Researcher: The target is a DUF4303 domain-containing protein from Pseudomonadota, possibly one domain of a longer chain.

Target sequence: MSSIDSLEAQVKAALLERLPAVLQSIPRDEALYCLLLCYTNEDTGAAWPPFLVWGKTSYRDQIVATGESVSYYLWAPDEIREVQGYDDEYWFDDESLVELCARHADLIDVGNSQEPVLRVLAGLVPEVRRLVQAAGLPVTDDFVVAYADNTGAVDTVGAMEAVVDSSLWAVLKQRGYV

Starting binder, a 75-residue minibinder: SLYEKIKNIPKSPDPNFEAKRILRQLEQRLHNKRKVKGRDEIIKLIRKYIKNVDKIPLKKIVDFALKVLELIEKH

Folding the sequences together gives this model.
């Protein structure tokens, strides 16, 4: 068991430990169509841990009504944040988590690859989806948990197919959302 | 390096997009620097630059981004 694998497991566990309280704090006055685990492309080691952005149905309705690049704007956390504002996000910045993530990031930097970060995020998606359900958050019938680049350089849809089950993916395609 | 990426913003095929991308990188780095004085105010300013990138002279954005990077690297 390598030290990077041990730190990867510890980061995942630390995030999962904190997530239930975070999810309970999300306002319940509007249904969510997504919850995105956000990273920073090509800067993942320096910008670890991730943060959360959630998309509200009012934002989705806005984007669908424009009809312009719907599959991009629905899943781009940078675009969601610019329109919804910065109250619909959460930053994991407590000191012990940040220190653990810094140790993990140091090993990632030696490997010169963001793959370990993306592996953690992909592995978290099903766990986070279960925690959202357990928290009783109001969500749409086509609700998505995925990971996404906050810089706008990487289209989220390319990563979504791998982390969204096939029946949900088919619904999203049918609706023109991907 | 991020310093070089900032300096090269004006040379990008889409300078406003590149500026926004880099400002988002700086925002996330700064969130992890809890001891930086005025951190939350600087984050708010970054967000204001992102929102108004098409209305702010590109040179001013570059200068601001370099100052933010310098502050991050000092801590």
């Amino acid at each position: 068991m390598s030290s990077i694998d041990s730190l990867e497991a510890q980061v995942k566990a630390a995030l999962l430990e904190r997530l239930p309280a975070v999810l309970q704090s999300i306002p319940r006055d509007e249904a969510l169509y997504c919850l995105l685990l956000c990273y920073t492309n090509e800067d993942t080691g320096a910008a670890w841990p991730p943060f959360l952005v959630w998309g509200k149905t009012s934002y989705r309705d806005q984007i669908v009504a424009t009809g312009e690049s719907v599959s991009y704007y629905l899943w781009a956390p940078d675009e969601i944040r610019e329109v919804q504002g910065y109250d619909d996000e959460y930053w994991f910045d407590d000191e012990s988590l940040v220190e653990l993530c810094a140790r993990h990031a140091d090993l990632i930097d030696v490997g010169n690859s963001q793959e370990p970060v993306l592996r953690v995020l992909a592995g978290l998606v099903p766990e986070v989806r279960r925690l959202v359900q357990a928290a009783g958050l109001p969500v749409t019938d086509d609700f998505v948990v995925a990971y996404a680049d906050n810089t706008g350089a990487v289209d989220t849809v390319g990563a979504m197919e791998a982390v969204v089950d096939s029946s949900l993916w088919a619904v999203l395609k049918q609706r023109g959302y991907v | 390096s991020l310093y070089e990426k900032i300096k090269n913003i004006p040379k990008s095929p889409d300078p406003n997009f590149e500026a926004k991308r880099i400002l988002r990188q700086l925002e996330q780095r700064l969130h992890n620097k809890r001891k930086v004085k005025g951190r939350d105010e600087i984050i708010k300013l970054i967000r204001k630059y992102i929102k108004n990138v098409d209305k702010i002279p590109l040179k001013k954005i570059v200068d601001f981004a370099l100052k933010v990077l310098e502050l991050i690297e000092k801590h």

Where does the binder sit?

Modeller: Mainly its second helix lies across a site formed largely by target loops. The target offers acidic residues such as D43, D78, E82, E89 and D93, alongside nonpolar A47, P49, F51 and W91. The structures and the binding outcomes drawn from them are all computed, not measured.

Researcher: What does V36->I, in a binder loop, do?

Modeller: Predicted binding is unchanged. Neither valine nor the larger isoleucine keeps steady contact with the target, so the starting design remains the incumbent, our best so far.

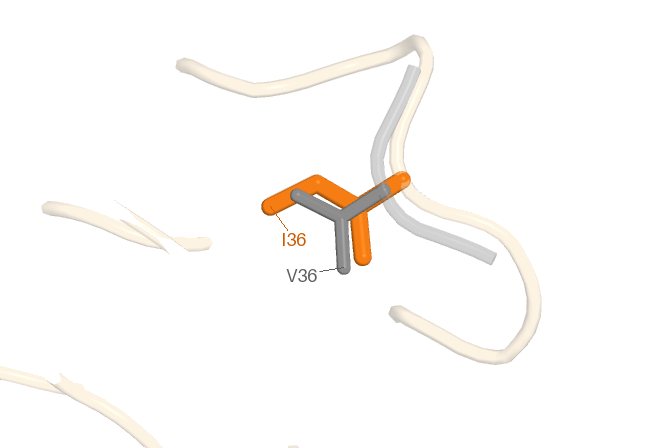
V36->I, with no target residue near enough to draw; close-ups show the old side chain in gray, the new in orange and target residues in blue. Each close-up shows one of several predicted models, with close polar atoms joined by dashes; only those that persist from model to model count as bonds in the text.

Researcher: And E27->A, in the second helix?

Modeller: Predicted binding is greatly reduced, and the mutation is dropped. The glutamate forms a salt bridge with target R81 and rests against W91, though it lies near the like-charged E89. With alanine, the binder has no reliable placement, so it is unclear which loss matters.

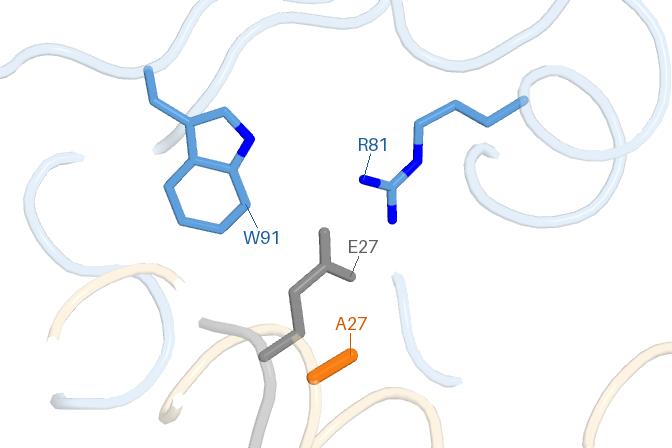
E27->A with target R81 and W91.

Researcher: How does Q25->I fare, on the same helix?

Modeller: It improves predicted binding and becomes the incumbent. Glutamine lies against target T40 and D43 without a steady hydrogen bond. Isoleucine keeps those neighbours and also reaches T151. A nonpolar side chain probably suits this spot because it sheds water more cheaply than an amide.

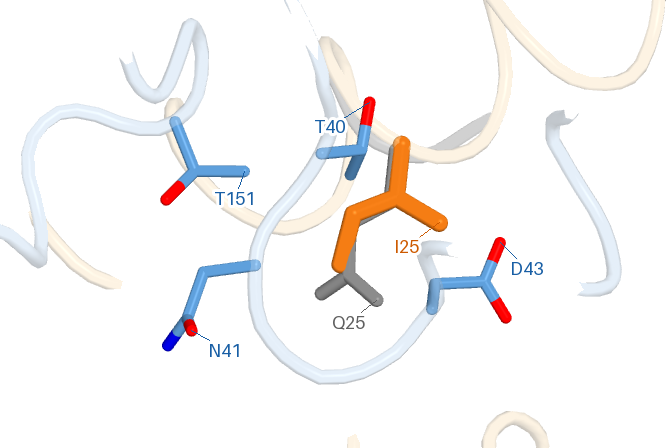
Q25->I with target T40, N41, D43 and T151.

Researcher: What about R29->N, a turn further along?

Modeller: Predicted binding is reduced, so arginine stays. It forms a salt bridge with target D43, whereas the shorter, neutral asparagine touches A46 and hydrogen-bonds to its backbone. Binder N32 also gains contact with target V98, but these additions apparently do not repay the lost charge pair.

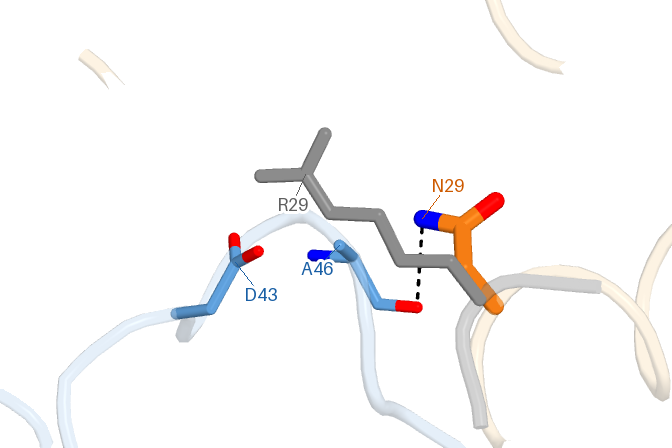
R29->N with target D43 and A46.

Researcher: What happens with R47->M, in the third helix?

Modeller: This variant has reduced predicted binding and is set aside. Arginine leans on target Y86 and pairs with E89, despite the positive R81 nearby. Methionine keeps only the Y86 contact, which suggests the salt bridge is worth more than relief from that repulsion.

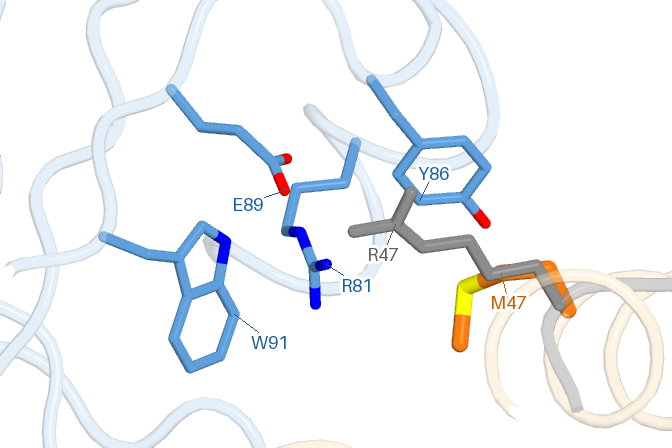
R47->M with target R81, Y86, E89 and W91.

Researcher: And R39->K, also in that helix?

Modeller: Predicted binding stays level, and the incumbent stands. Arginine only grazes target D93 here, and lysine has no lasting contact. Binder N32 picks up a hydrogen bond to the target's A47 backbone, with no evident benefit.

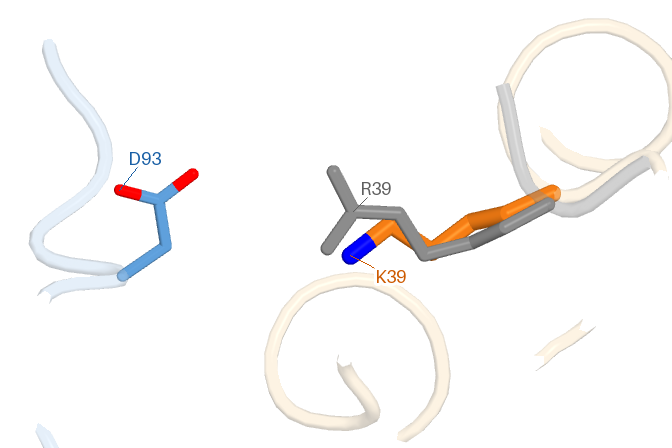
R39->K with target D93.

Researcher: What does R34->Q do, in the loop after the second helix?

Modeller: It leaves predicted binding unchanged and is not kept. Arginine has both a salt bridge with target D93 and a hydrogen bond to its backbone. Glutamine preserves the hydrogen bond and rests against D93, so the charge seems dispensable.

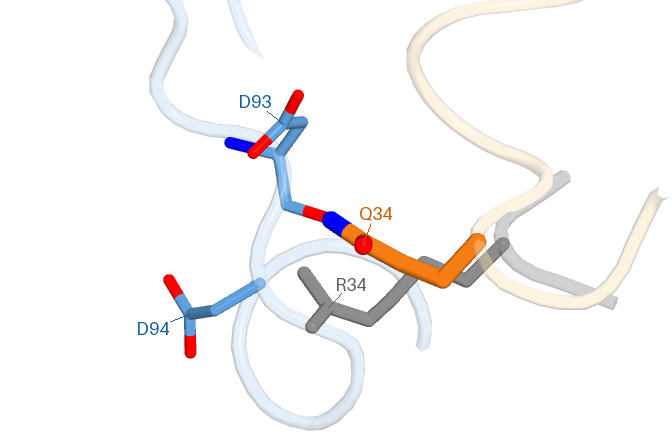
R34->Q with target D93 and D94.

Researcher: How about Q28->H, in the second helix?

Modeller: Predicted binding is improved, and histidine joins I25 in the incumbent. Glutamine sits against target A47, F51 and W91, hydrogen-bonding to T40 and the A47 backbone. Histidine keeps the T40 bond, moves the backbone bond to P49, and nestles against T40 as well as A47, F51 and W91. Its flat ring plausibly fills this partly aromatic pocket better while still serving the polar groups. The gain comes even though binder I25 loses touch with T151.

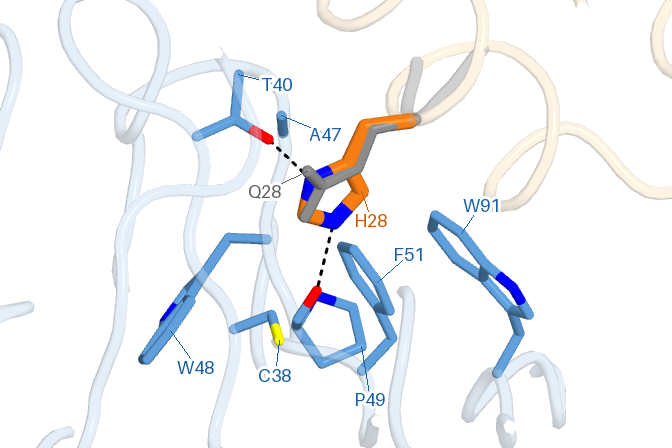
Q28->H with target C38, T40, A47, W48, P49, F51 and W91.

Researcher: And N32->L, near that helix's end?

Modeller: The mutation brings improved predicted binding and is carried forward with I25 and H28. Asparagine hydrogen-bonds to the backbone of target W48. Leucine gives that up and settles against A47, W48, P49 and V98. Covering this hydrophobic patch is likely worth more than the polar link.

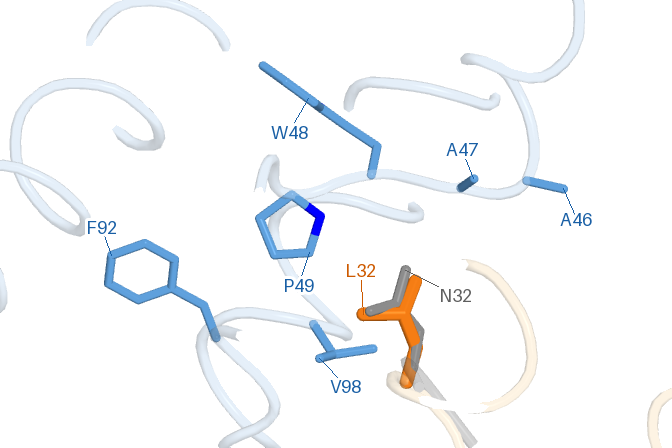
N32->L with target A46, A47, W48, P49, F92 and V98.

Researcher: What about R21->L, earlier in the same helix?

Modeller: There is no change in predicted binding, so the incumbent stays. Arginine pairs with target E42 and lies against T151, while leucine keeps only T151. That salt bridge appears to add little.

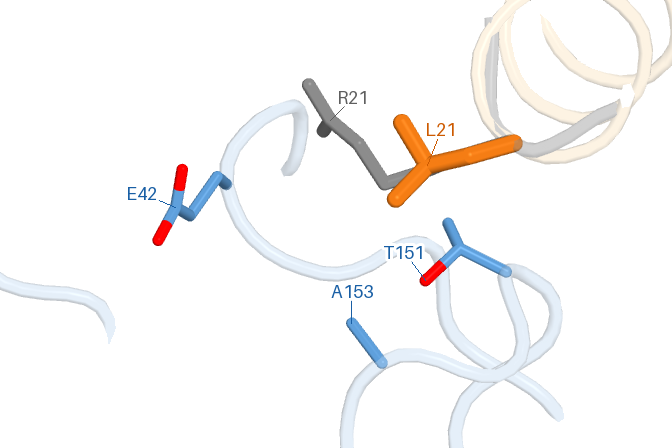
R21->L with target E42, T151 and A153.

Researcher: How does R34->K compare?

Modeller: Predicted binding is about the same, and arginine is retained. Lysine keeps the salt bridge and packing with target D93, but loses the backbone hydrogen bond and the contact with D94. Taken with the glutamine variant, this suggests either way of holding D93 will serve.

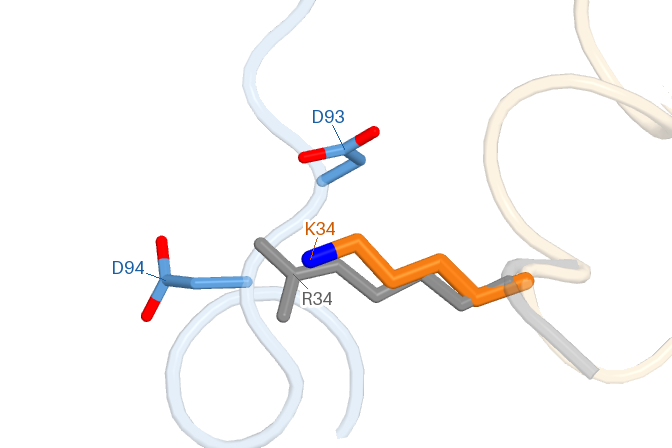
R34->K with target D93 and D94.

Researcher: And R21->K?

Modeller: It leaves predicted binding where it is and is not adopted. Although positive, lysine does not reproduce arginine's salt bridge with target E42 and simply rests on T151, as leucine does.

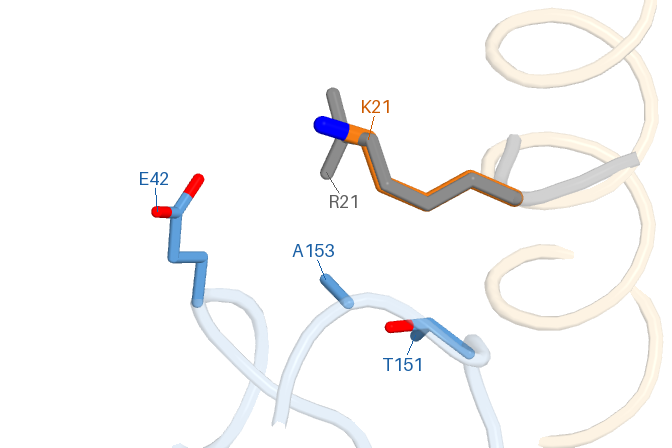
R21->K with target E42, T151 and A153.

Researcher: What comes of E27->L?

Modeller: Predicted binding is unchanged, and glutamate stays. Leucine loses the salt bridge with target R81 and only brushes R81 and W91, but it also removes the negative charge near E89. Meanwhile, binder H31 gains a hydrogen bond to W91, and binder R47 is no longer close to R81. These shifts may offset the loss. The charge is thus not essential in this incumbent. Alanine's large drop could reflect its small size, but leucine's light contacts do not establish that, and alanine is assessed in the starting design.

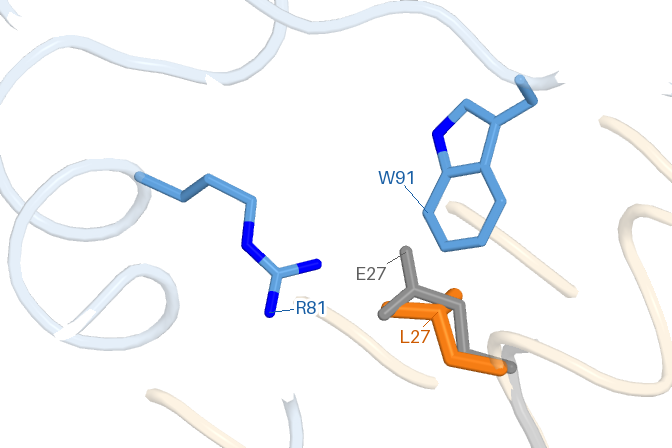
E27->L with target R81 and W91.

Researcher: What about I25->L?

Modeller: The two are level in predicted binding, so isoleucine remains. Both lie against target T40 and D43, suggesting that nonpolar bulk matters more than where the side chain branches.

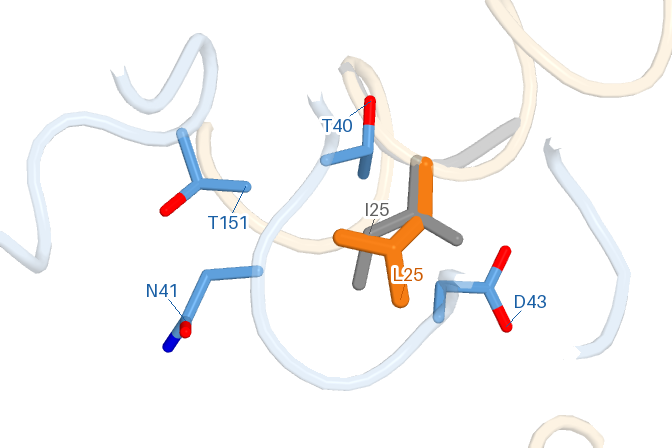
I25->L with target T40, N41, D43 and T151.

Researcher: And R21->A?

Modeller: Predicted binding holds steady, and the incumbent is kept. Alanine loses the salt bridge with target E42 and scarcely reaches T151. Together with leucine and lysine, it implies that this position needs neither charge nor length.

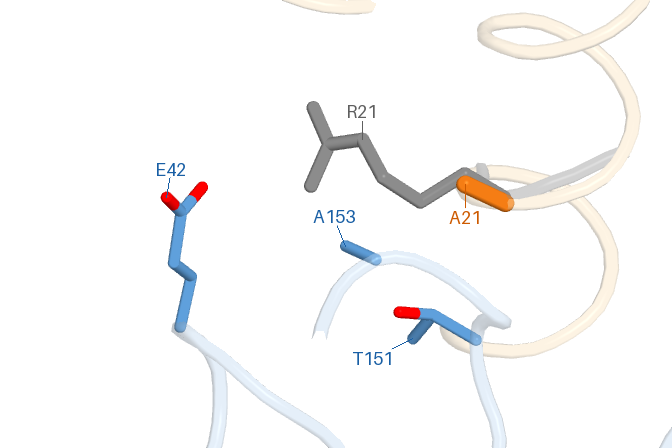
R21->A with target E42, T151 and A153.

Researcher: What does H28->Q do?

Modeller: Predicted binding is sharply reduced, so histidine stays. Glutamine still hydrogen-bonds to target T40 and touches A47, F51 and W91, but it loses the packing against T40 and moves the backbone bond from P49 to A47. Binder I25 regains T151, while binder F17, R24 and E27 lose contact with target A153, N150 and W91, respectively. The ring may therefore help seat the whole helix. The drop is larger than histidine's earlier gain, perhaps because L32 is now present.

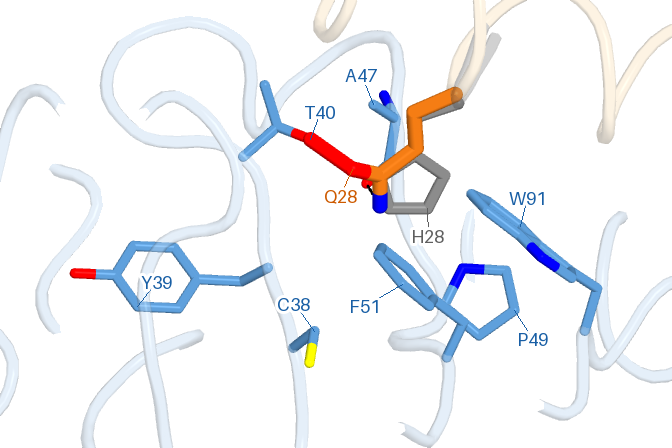
H28->Q with target C38, Y39, T40, A47, P49, F51 and W91.

Researcher: Which design is best overall?

Modeller: The one carrying Q25->I + Q28->H + N32->L. Its predicted binding is greatly improved over the start, and its interface is modelled with confidence.

Final sequence: SLYEKIKNIPKSPDPNFEAKRILRILEHRLHLKRKVKGRDEIIKLIRKYIKNVDKIPLKKIVDFALKVLELIEKH

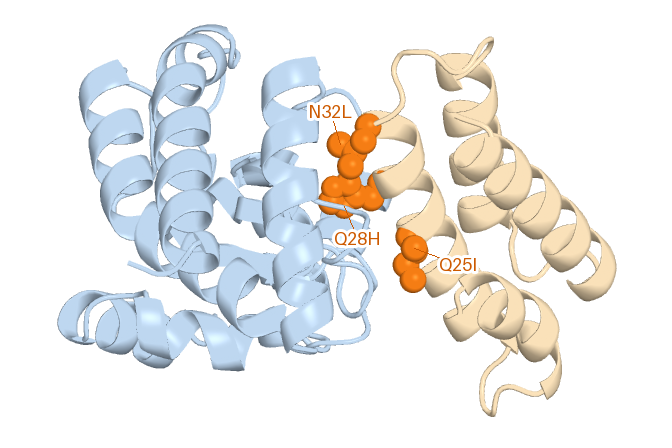
The final complex, with the target in pale blue, the binder in pale orange and side chains that differ from the start as orange spheres.

Researcher: So what does this target want from a binder?

Modeller: The predictions favor a helix with histidine at 28, packed against target F51 and W91 and hydrogen-bonded to T40 and the P49 backbone. They favor nonpolar residues on either side: isoleucine or leucine at 25, against T40 and D43, and leucine at 32, on the patch formed by A47, W48, P49 and V98. Around these, they favor arginines at binder positions 29 and 47, paired with target D43 and E89.

Binder F17, R24 and H31 also sit in the modelled interface, with R24 pairing with target D78 and E82, but no variant tests them. Position 27 accepts glutamate or leucine, and positions 21, 34, 36 and 39 tolerate the substitutions tried, so not every salt bridge needs preserving. The predictions argue against alanine at 27, glutamine at 25 or 28, asparagine at 29 or 32, and methionine at 47.